# Side-chain substitutions in a minibinder against mL53

The binding site on Dictyostelium large ribosomal subunit protein mL53 poses a mixed chemical problem: proline, leucine and phenylalanine side chains lie among charged groups, most of them positive. A binder has to cover nonpolar surface while leaving those charges with water or a polar partner.

Target sequence: MREKLNLLAKLKSVVYKFDPLNPNTRSIRSFIPLTTCKRSRQLAPECSISFDLGPQNTSPVIDIKFVNGTEKSIKTDTLELMSIVESIELLKKSIRIEEIEKMKTTETTLQDILQPVNKKKDTGAKANR

Starting 63-residue binder: GEREAYRVVLEILEEAKEYDDPEDAYDFIKILVKYLAKRNGGSARAYERLLARVESRFKELRQ

Computed backbone of the complex, before any changes:
Amino acid sequence: MREKLNLLAKLKSVVYKFDPLNPNTRSIRSFIPLTTCKRSRQLAPECSISFDLGPQNTSPVIDIKFVNGTEKSIKTDTLELMSIVESIELLKKSIRIEEIEKMKTTETTLQDILQPVNKKKDTGAKANR
Amino acid sequence: GEREAYRVVLEILEEAKEYDDPEDAYDFIKILVKYLAKRNGGSARAYERLLARVESRFKELRQ
């Protein structure tokens, strides 16, 4: 069953690392077409997808780089398809929360900077002739 | 071997029946066939044999 989620949303790159002959790759093999299909590529044309297949007996991993620069790896050898989907969506939530907290900190810092500028000390800027 | 590689590709093709458009799985299957052919000796002949079997099966899915 194909999932109707935009799985590539907020992702900058996805690297699939696995050995296709390993029986513990069923979930990653089922997940990959959900991200490489035309619908997903149209929804996220700037997200790069690549494959690093092998070596023999390598553990299946999804290496994800988010648009904010955060990098995460998901080991899929014991995860079912829906668990992979849930892991990605949870990581997106965690990053969104972190960005909101960062915005609050940045706004406070900007207010401190703007307060000195709002004092309008013109002696330096206006008098420089 | 080549027979094991073909079995894995067939498993993925059967899973593709669950998709709205089985063509979406095809690009991924071609990447797998290239890797599996290289692993089985790397000859163009091995790649062509495996791909031909995949194409035949894929035509059945389109029916």
């Amino acid at each position: 069953m194909r999932e109707k989620l935009n799985l590539l949303a907020k992702l900058k790159s996805v690297v699939y690392k696995f050995d296709p002959l390993n029986p513990n790759t069923r979930s990653i093999r089922s997940f990959i077409p959900l991200t490489t299909c035309k619908r997903s590529r149209q929804l996220a044309p700037e997200c790069s997808i690549s494959f690093d297949l092998g070596p023999q007996n390598t553990s299946p991993v999804i290496d994800i780089k988010f648009v904010n620069g955060t990098e995460k790896s998901i080991k899929t050898d014991t995860l079912e398809l829906m668990s992979i989907v849930e892991s990605i969506e949870l990581l997106k939530k965690s990053i969104r929360i972190e960005e909101i907290e960062k915005m609050k900190t940045t706004e406070t810092t900007l207010q401190d900077i703007l307060q000195p500028v709002n004092k309008k000390k013109d002696t330096g800027a206006k008098a420089n002739r | 071997g080549e027979r094991e590689a073909y079995r894995v590709v067939l498993e993925i093709l059967e899973e593709a029946k669950e998709y709205d458009d089985p063509e979406d799985a095809y690009d991924f299957i071609k990447i797998l066939v290239k890797y599996l052919a290289k692993r089985n000796g790397g000859s163009a002949r091995a790649y062509e044999r495996l791909l031909a079997r995949v194409e035949s099966r894929f035509k059945e899915l389109r029916q």

All structures and effects on binding described here are computational predictions, not laboratory measurements. Each variant is compared with the parent sequence, the best design so far, which changes only when substitutions are carried forward. Substituted residues always belong to the binder.

## Tyr19 to Leu and Phe28 to Arg

Tyr19 in helix 1 touches target Pro33, while Phe28 in helix 2 lies among target Phe18, Arg29, Ile32, Pro33 and Phe51. With both substitutions, the binder is predicted to bind less strongly. No reliable pose emerges. Burying a charge at position 28 is a plausible cause, although the substitutions are not separated.

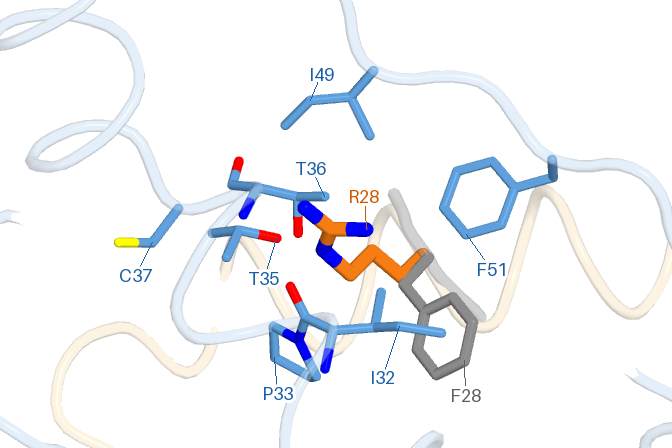
Phe28 to Arg, overlaid on the parent pose near target Ile32, Pro33 and Phe51, with the old side chain gray, the new one orange and target residues blue. These views use one predicted model apiece and draw its polar contacts as dashes; the text goes by what most predictions agree on, which may be fewer bonds.

## Ala25 to Val

Ala25 in helix 2 grazes target Pro33. There is reason to expect that valine makes binding neither stronger nor weaker. It rests more fully on the proline, apparently to little benefit.

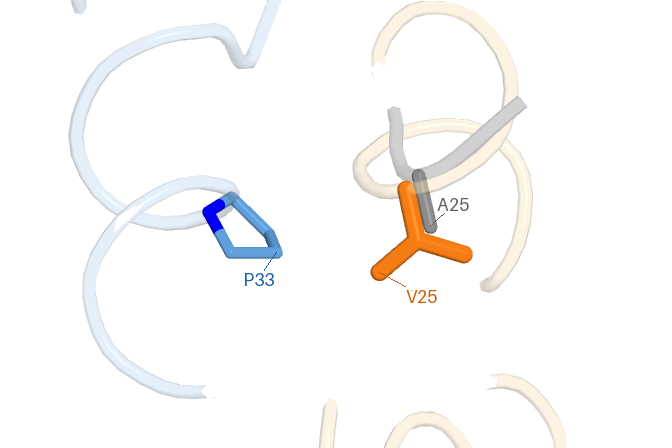
Ala25 to Val beside target Pro33.

## Ile12 to Thr and Ile31 to Phe

Ile12 in helix 1 lies against target Arg29, and Ile31 in helix 2 against target Phe51. The pair rates as a predicted gain and is carried forward. Thr12 hydrogen-bonds to Arg29, and Phe31 reaches target Leu53 as well as Phe51. Either the polar partner or the broader ring may outweigh lost contacts with target Phe18 and Lys38.

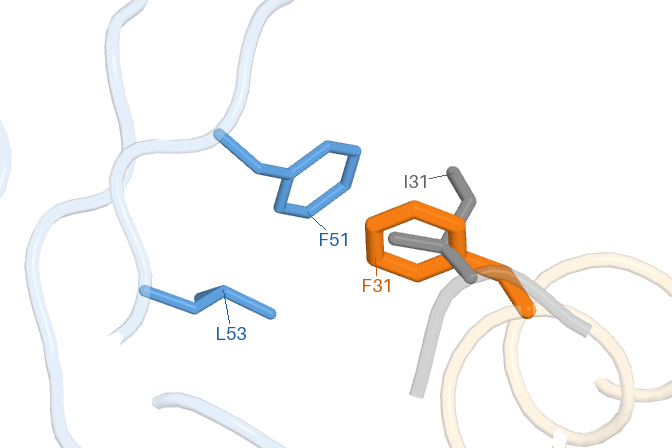
Ile31 to Phe beside target Phe51 and Leu53.

## Val8 to Leu and Tyr35 to Met

Val8 in helix 1 touches target Pro20, Leu21 and Arg29; Tyr35 in helix 2 touches target Pro20 and Leu53. This form is modelled to grip less tightly. Its placement is uncertain, and either crowding by leucine or loss of the aromatic ring could be responsible.

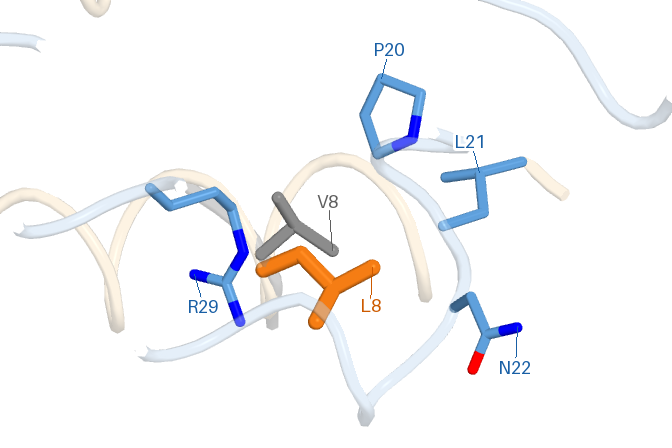
Val8 to Leu near target Pro20, Leu21 and Arg29.

## Arg7 to Glu

Arg7 in helix 1 sits near the like charge of target Arg29. When glutamate is introduced, predicted binding is essentially unchanged. Glu7 makes no lasting target contact, and the repulsion it removes is probably minor.

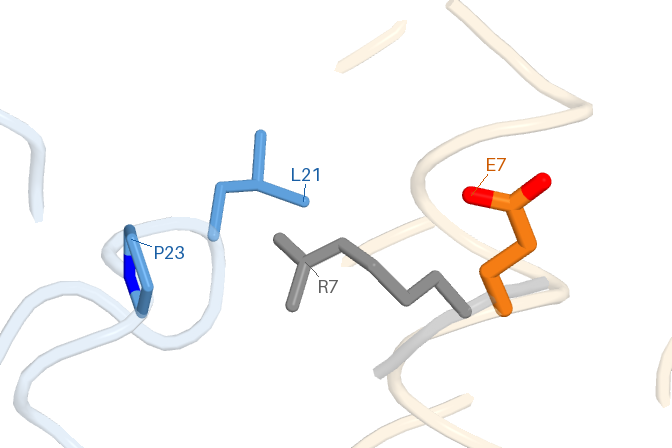
Arg7 to Glu near target Leu21 and Pro23.

## Ala25 to Val alongside Thr12 and Phe31

In the current parent sequence, Ala25 rests on target Pro33. The valine variant has similar computed affinity. Valine only skims the proline here, so extra bulk does not ensure closer packing.

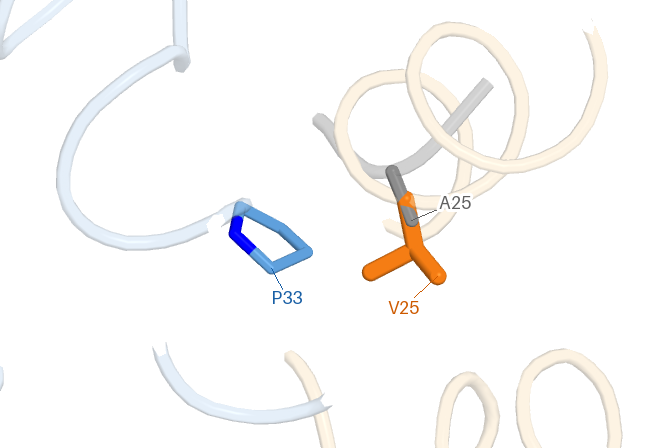
Ala25 to Val with target Pro33.

## Phe28 to Leu and Arg39 to Ala

Phe28 contacts target Arg29, Ile32, Pro33 and Phe51. Arg39, also in helix 2, forms a salt bridge with target Asp19 and touches target Leu21 and Pro55. If both are replaced, the binder is expected to bind less strongly. No dependable pose is found, perhaps because aromatic packing and a charge pair disappear together.

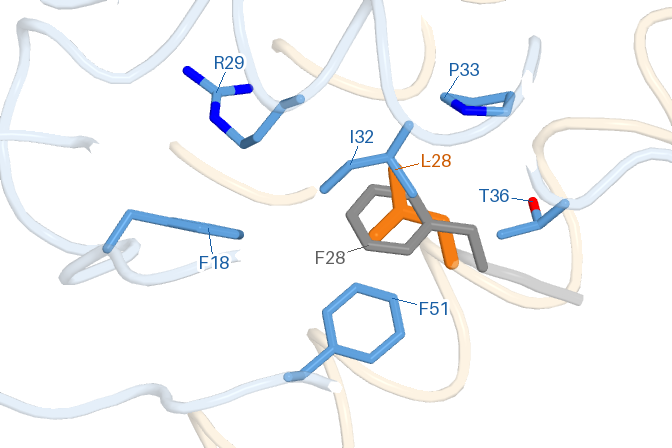
Phe28 to Leu among target Ile32, Pro33 and Phe51.

## Tyr19 to Lys and Phe28 to Tyr

Tyr19 touches target Pro33 and Leu34 and hydrogen-bonds to the target Ser30 backbone; Phe28 occupies the patch around target Ile32 and Phe51. Weaker binding is expected from this pair. The complex is poorly defined. Lysine may pack less well, or the added hydroxyl at position 28 may lack a partner.

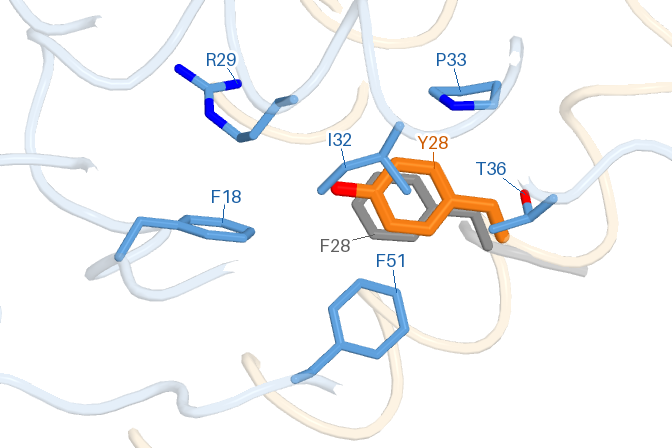
Phe28 to Tyr among target Ile32, Pro33 and Phe51.

## Ala5 to Ile and Lys17 to Ser

In helix 1, Ala5 brushes target Leu21 and Lys17 has no persistent target contact. The pair counts as a predicted improvement and is carried forward. Neither new residue adds contact. Elsewhere, binder Glu11 gains packing against target Arg26, and binder Tyr19 trades target Ser30 and Pro33 for Leu81. These shifts do not clearly explain the gain.

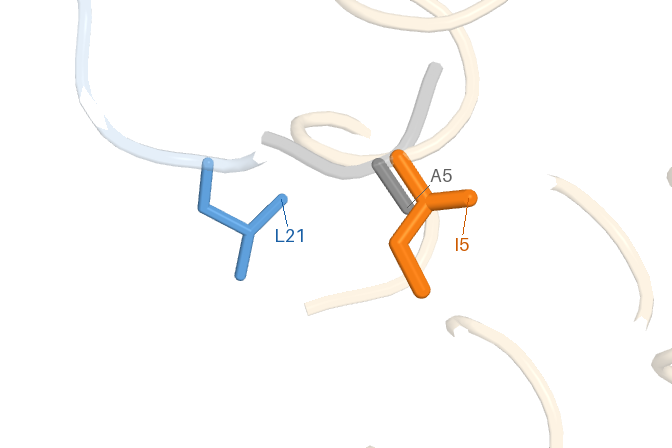
Ala5 to Ile beside target Leu21.

## Asp24 to Phe and Ala25 to Glu

In helix 2, Asp24 touches target Cys37 and Ala25 touches target Pro33. This form is predicted to hold the target less tightly. Phe24 finds no steady partner, while Glu25 lies against target Cys37 and Lys38. An exposed ring or a partly buried carboxylate could account for the loss.

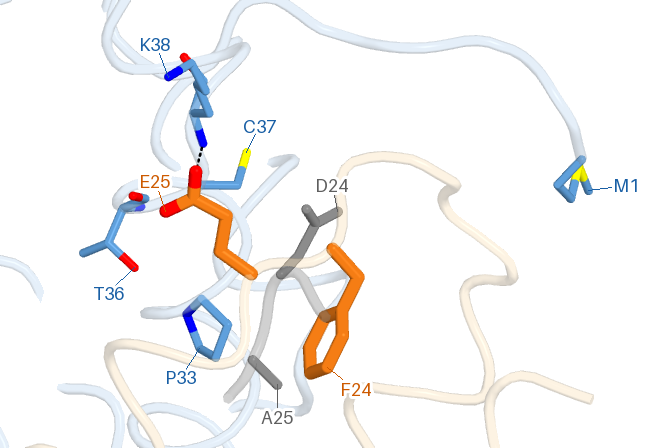
Asp24 to Phe and Ala25 to Glu near target Pro33, Cys37 and Lys38.

## Ala16 to Tyr and Leu36 to Val

Ala16 in helix 1 lightly contacts target Ser30 and Pro33; Leu36 in helix 2 covers target Pro20 and Leu21. When both substitutions are introduced, predicted binding is greatly weakened. The binder cannot be placed reliably. Tyrosine may be too large for the gap, and valine may be too short to replace leucine.

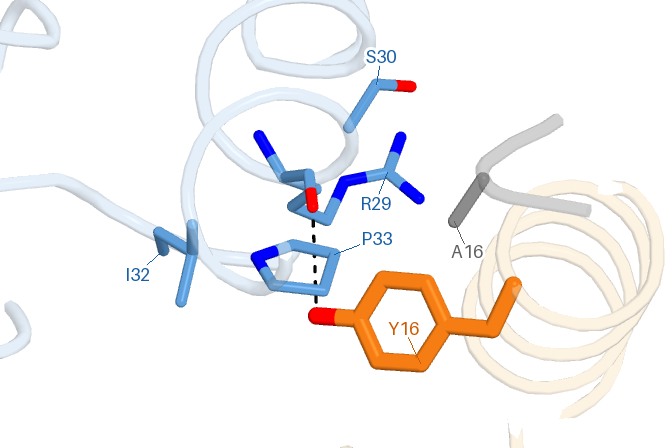
Ala16 to Tyr near target Ser30 and Pro33.

## Asp27 to Arg

Asp27 in helix 2 has no stable target contact. The arginine variant has higher computed affinity and becomes the parent sequence. Arg27 hydrogen-bonds to the target Thr36 backbone, and binder Asp24 regains its bond to the target Lys38 backbone. Arginine probably helps because it is long and, unlike aspartate, can donate a hydrogen bond to a carbonyl.

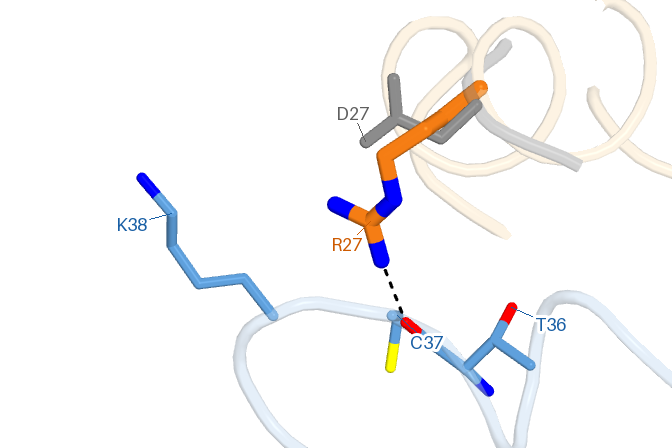
Asp27 to Arg near target Thr36, Cys37 and Lys38.

## Asp20 to Ile

Asp20, in the loop between helices 1 and 2, lies against target Leu34. With isoleucine, the binder is predicted to bind more strongly, and the substitution is kept. Ile20 touches target Pro33, Leu34 and Cys37, a nonpolar surface that likely suits a hydrocarbon better than a carboxylate.

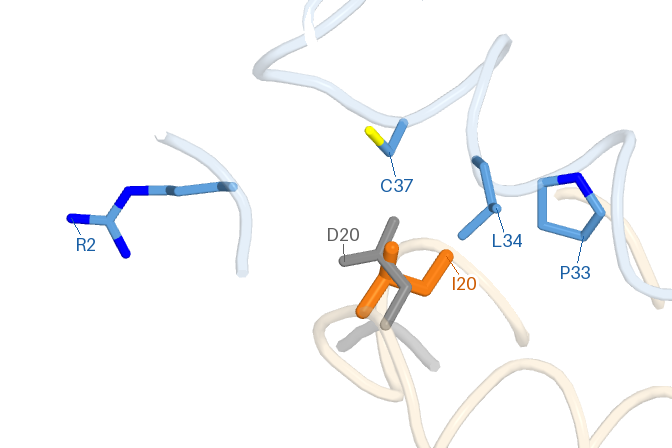
Asp20 to Ile near target Pro33, Leu34 and Cys37.

## Ala25 to Val and Tyr35 to Gln

Ala25 just reaches target Pro33. Tyr35 covers target Pro20 and Leu53 and hydrogen-bonds to the target Gly54 backbone. There is reason to expect weaker binding from this pair. Val25 remains marginal, and Gln35 keeps only Leu53. Because valine was neutral earlier, losing tyrosine is the likelier cause.

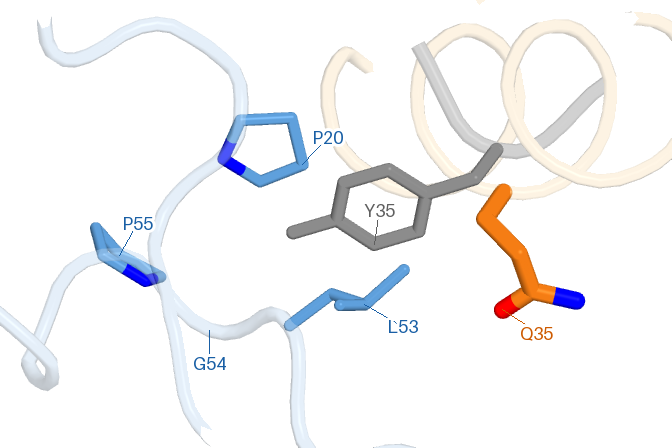
Tyr35 to Gln near target Pro20, Leu53 and Gly54.

## Ile20 to Val

Ile20 spans target Pro33, Leu34 and Cys37. Valine ranks as a predicted gain and is carried forward. It retains only Pro33 and Leu34, so the contacts do not explain the improvement; a smaller branched side chain may fit the loop more easily.

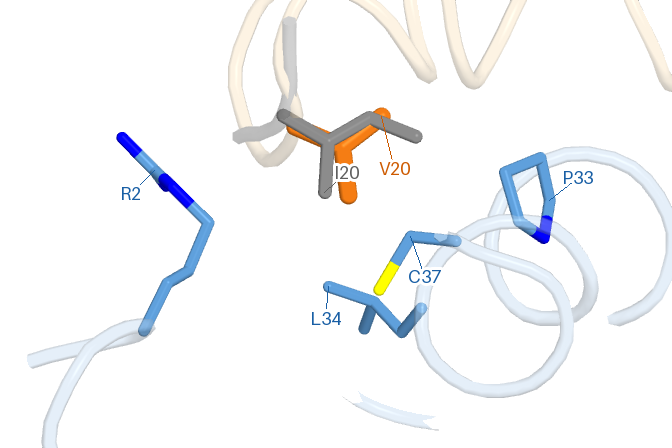
Ile20 to Val near target Pro33, Leu34 and Cys37.

## Val20 to Ala and Tyr35 to Glu

Val20 touches target Pro33 and Leu34. Tyr35 rests on target Pro20 and Leu53 and bonds to the target backbone at Leu53 and Gly54. This form has a looser predicted grip. Ala20 keeps only Pro33 and Glu35 only its packing against Leu53, so either loss may contribute.

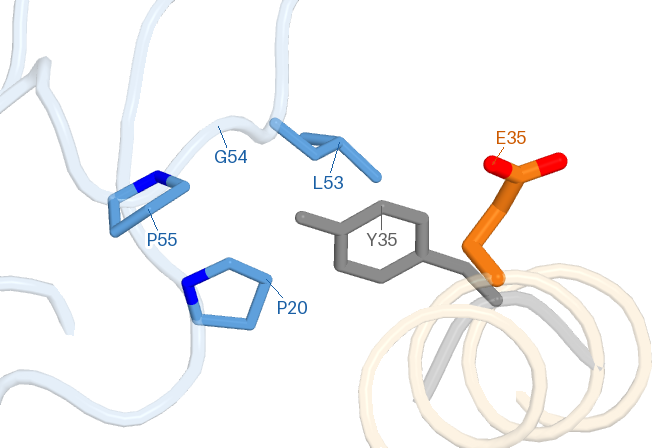
Tyr35 to Glu near target Pro20, Leu53 and Gly54.

## Thr12 to Lys

Thr12 lies against target Arg29 and hydrogen-bonds to it. When lysine is introduced, modelled binding falls sharply. No convincing pose remains, probably because a long, positive side chain crowds and repels the arginine.

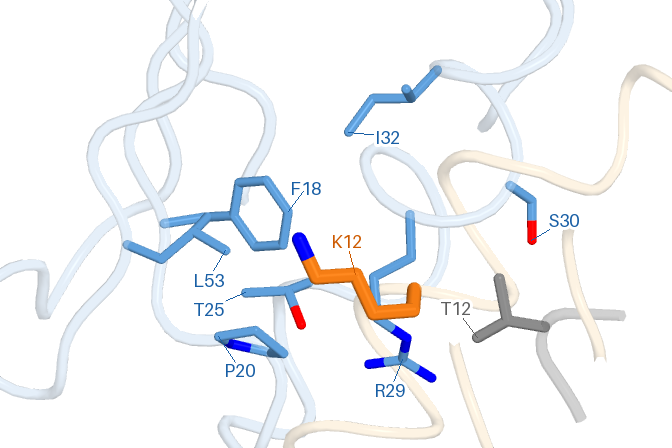
Thr12 to Lys, overlaid on the parent pose near target Pro20, Arg29 and Ile32.

## Tyr35 to Glu

Tyr35, which contacts target Pro20, Leu53 and Gly54, is now replaced alone. The variant has lower computed affinity. Glu35 touches Leu53 but loses Pro20 and both backbone hydrogen bonds. As with glutamine and methionine, a flexible chain seems a poor substitute for a ring bearing a hydroxyl.

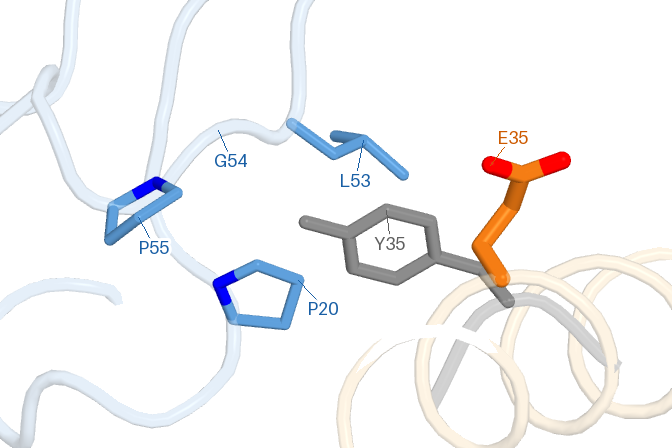
Tyr35 to Glu beside target Pro20, Leu53, Gly54 and Pro55.

## Tyr26 to Arg

Tyr26 in helix 2 makes no sustained target contact. With arginine there, the binder is predicted to bind less strongly. Arg26 also has no steady partner, and binder Glu4 loses contact with target Leu21. The contacts offer no direct explanation, although tyrosine may support the binder's own fold.

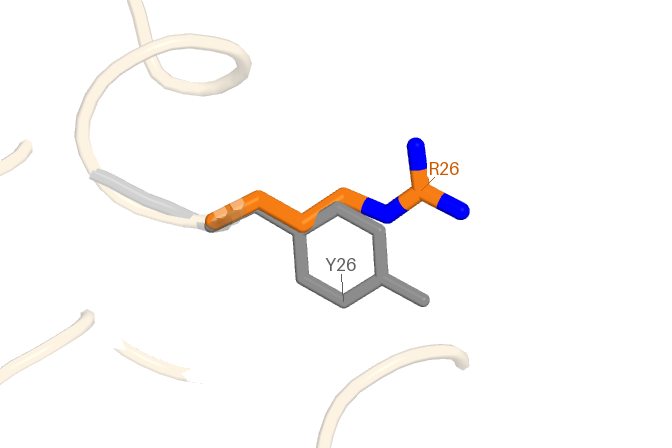
Tyr26 to Arg, with no target residue close enough to draw.

## The resulting design and what the target favors

The best design is the Ile20 to Val variant, predicted to bind far better than the start. It carries Ala5 to Ile, Ile12 to Thr, Lys17 to Ser, Asp20 to Val, Asp27 to Arg and Ile31 to Phe.

Final sequence: GEREIYRVVLETLEEASEYVDPEDAYRFIKFLVKYLAKRNGGSARAYERLLARVESRFKELRQ

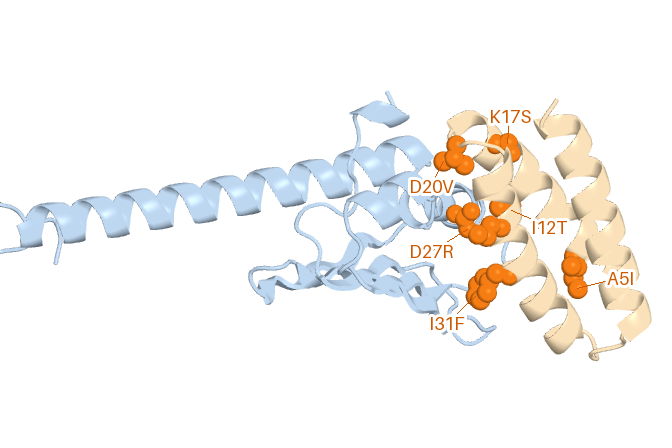
The final complex, with the target pale blue, the binder pale orange and side chains that differ from the start as orange spheres.

The predictions favor a nonpolar, aromatic face on binder helix 2. Binder Phe28 and Phe31 cover target Ile32, Pro33, Phe51 and Leu53, while binder Leu32 and Leu36 cover target Pro20 and Leu21. Binder Tyr35 combines packing with backbone hydrogen bonds and is the only one of these tested alone. Loop position 20 does best with a compact, branched hydrocarbon against target Pro33 and Leu34.

Around this core, the favored design supplies polar partners: binder Thr12 for target Arg29, binder Glu11 and Glu15 for target Arg26, Arg29 and Ser30, binder Arg27 for the target Thr36 backbone, and binder Arg39 for target Asp19.

The predictions disfavor lysine at binder position 12, acidic residues at 20, 27 and 35, and arginine in place of Tyr26. Paired substitutions also argue, less directly, against replacing Phe28, enlarging Ala16, or shortening Leu36 or Arg39.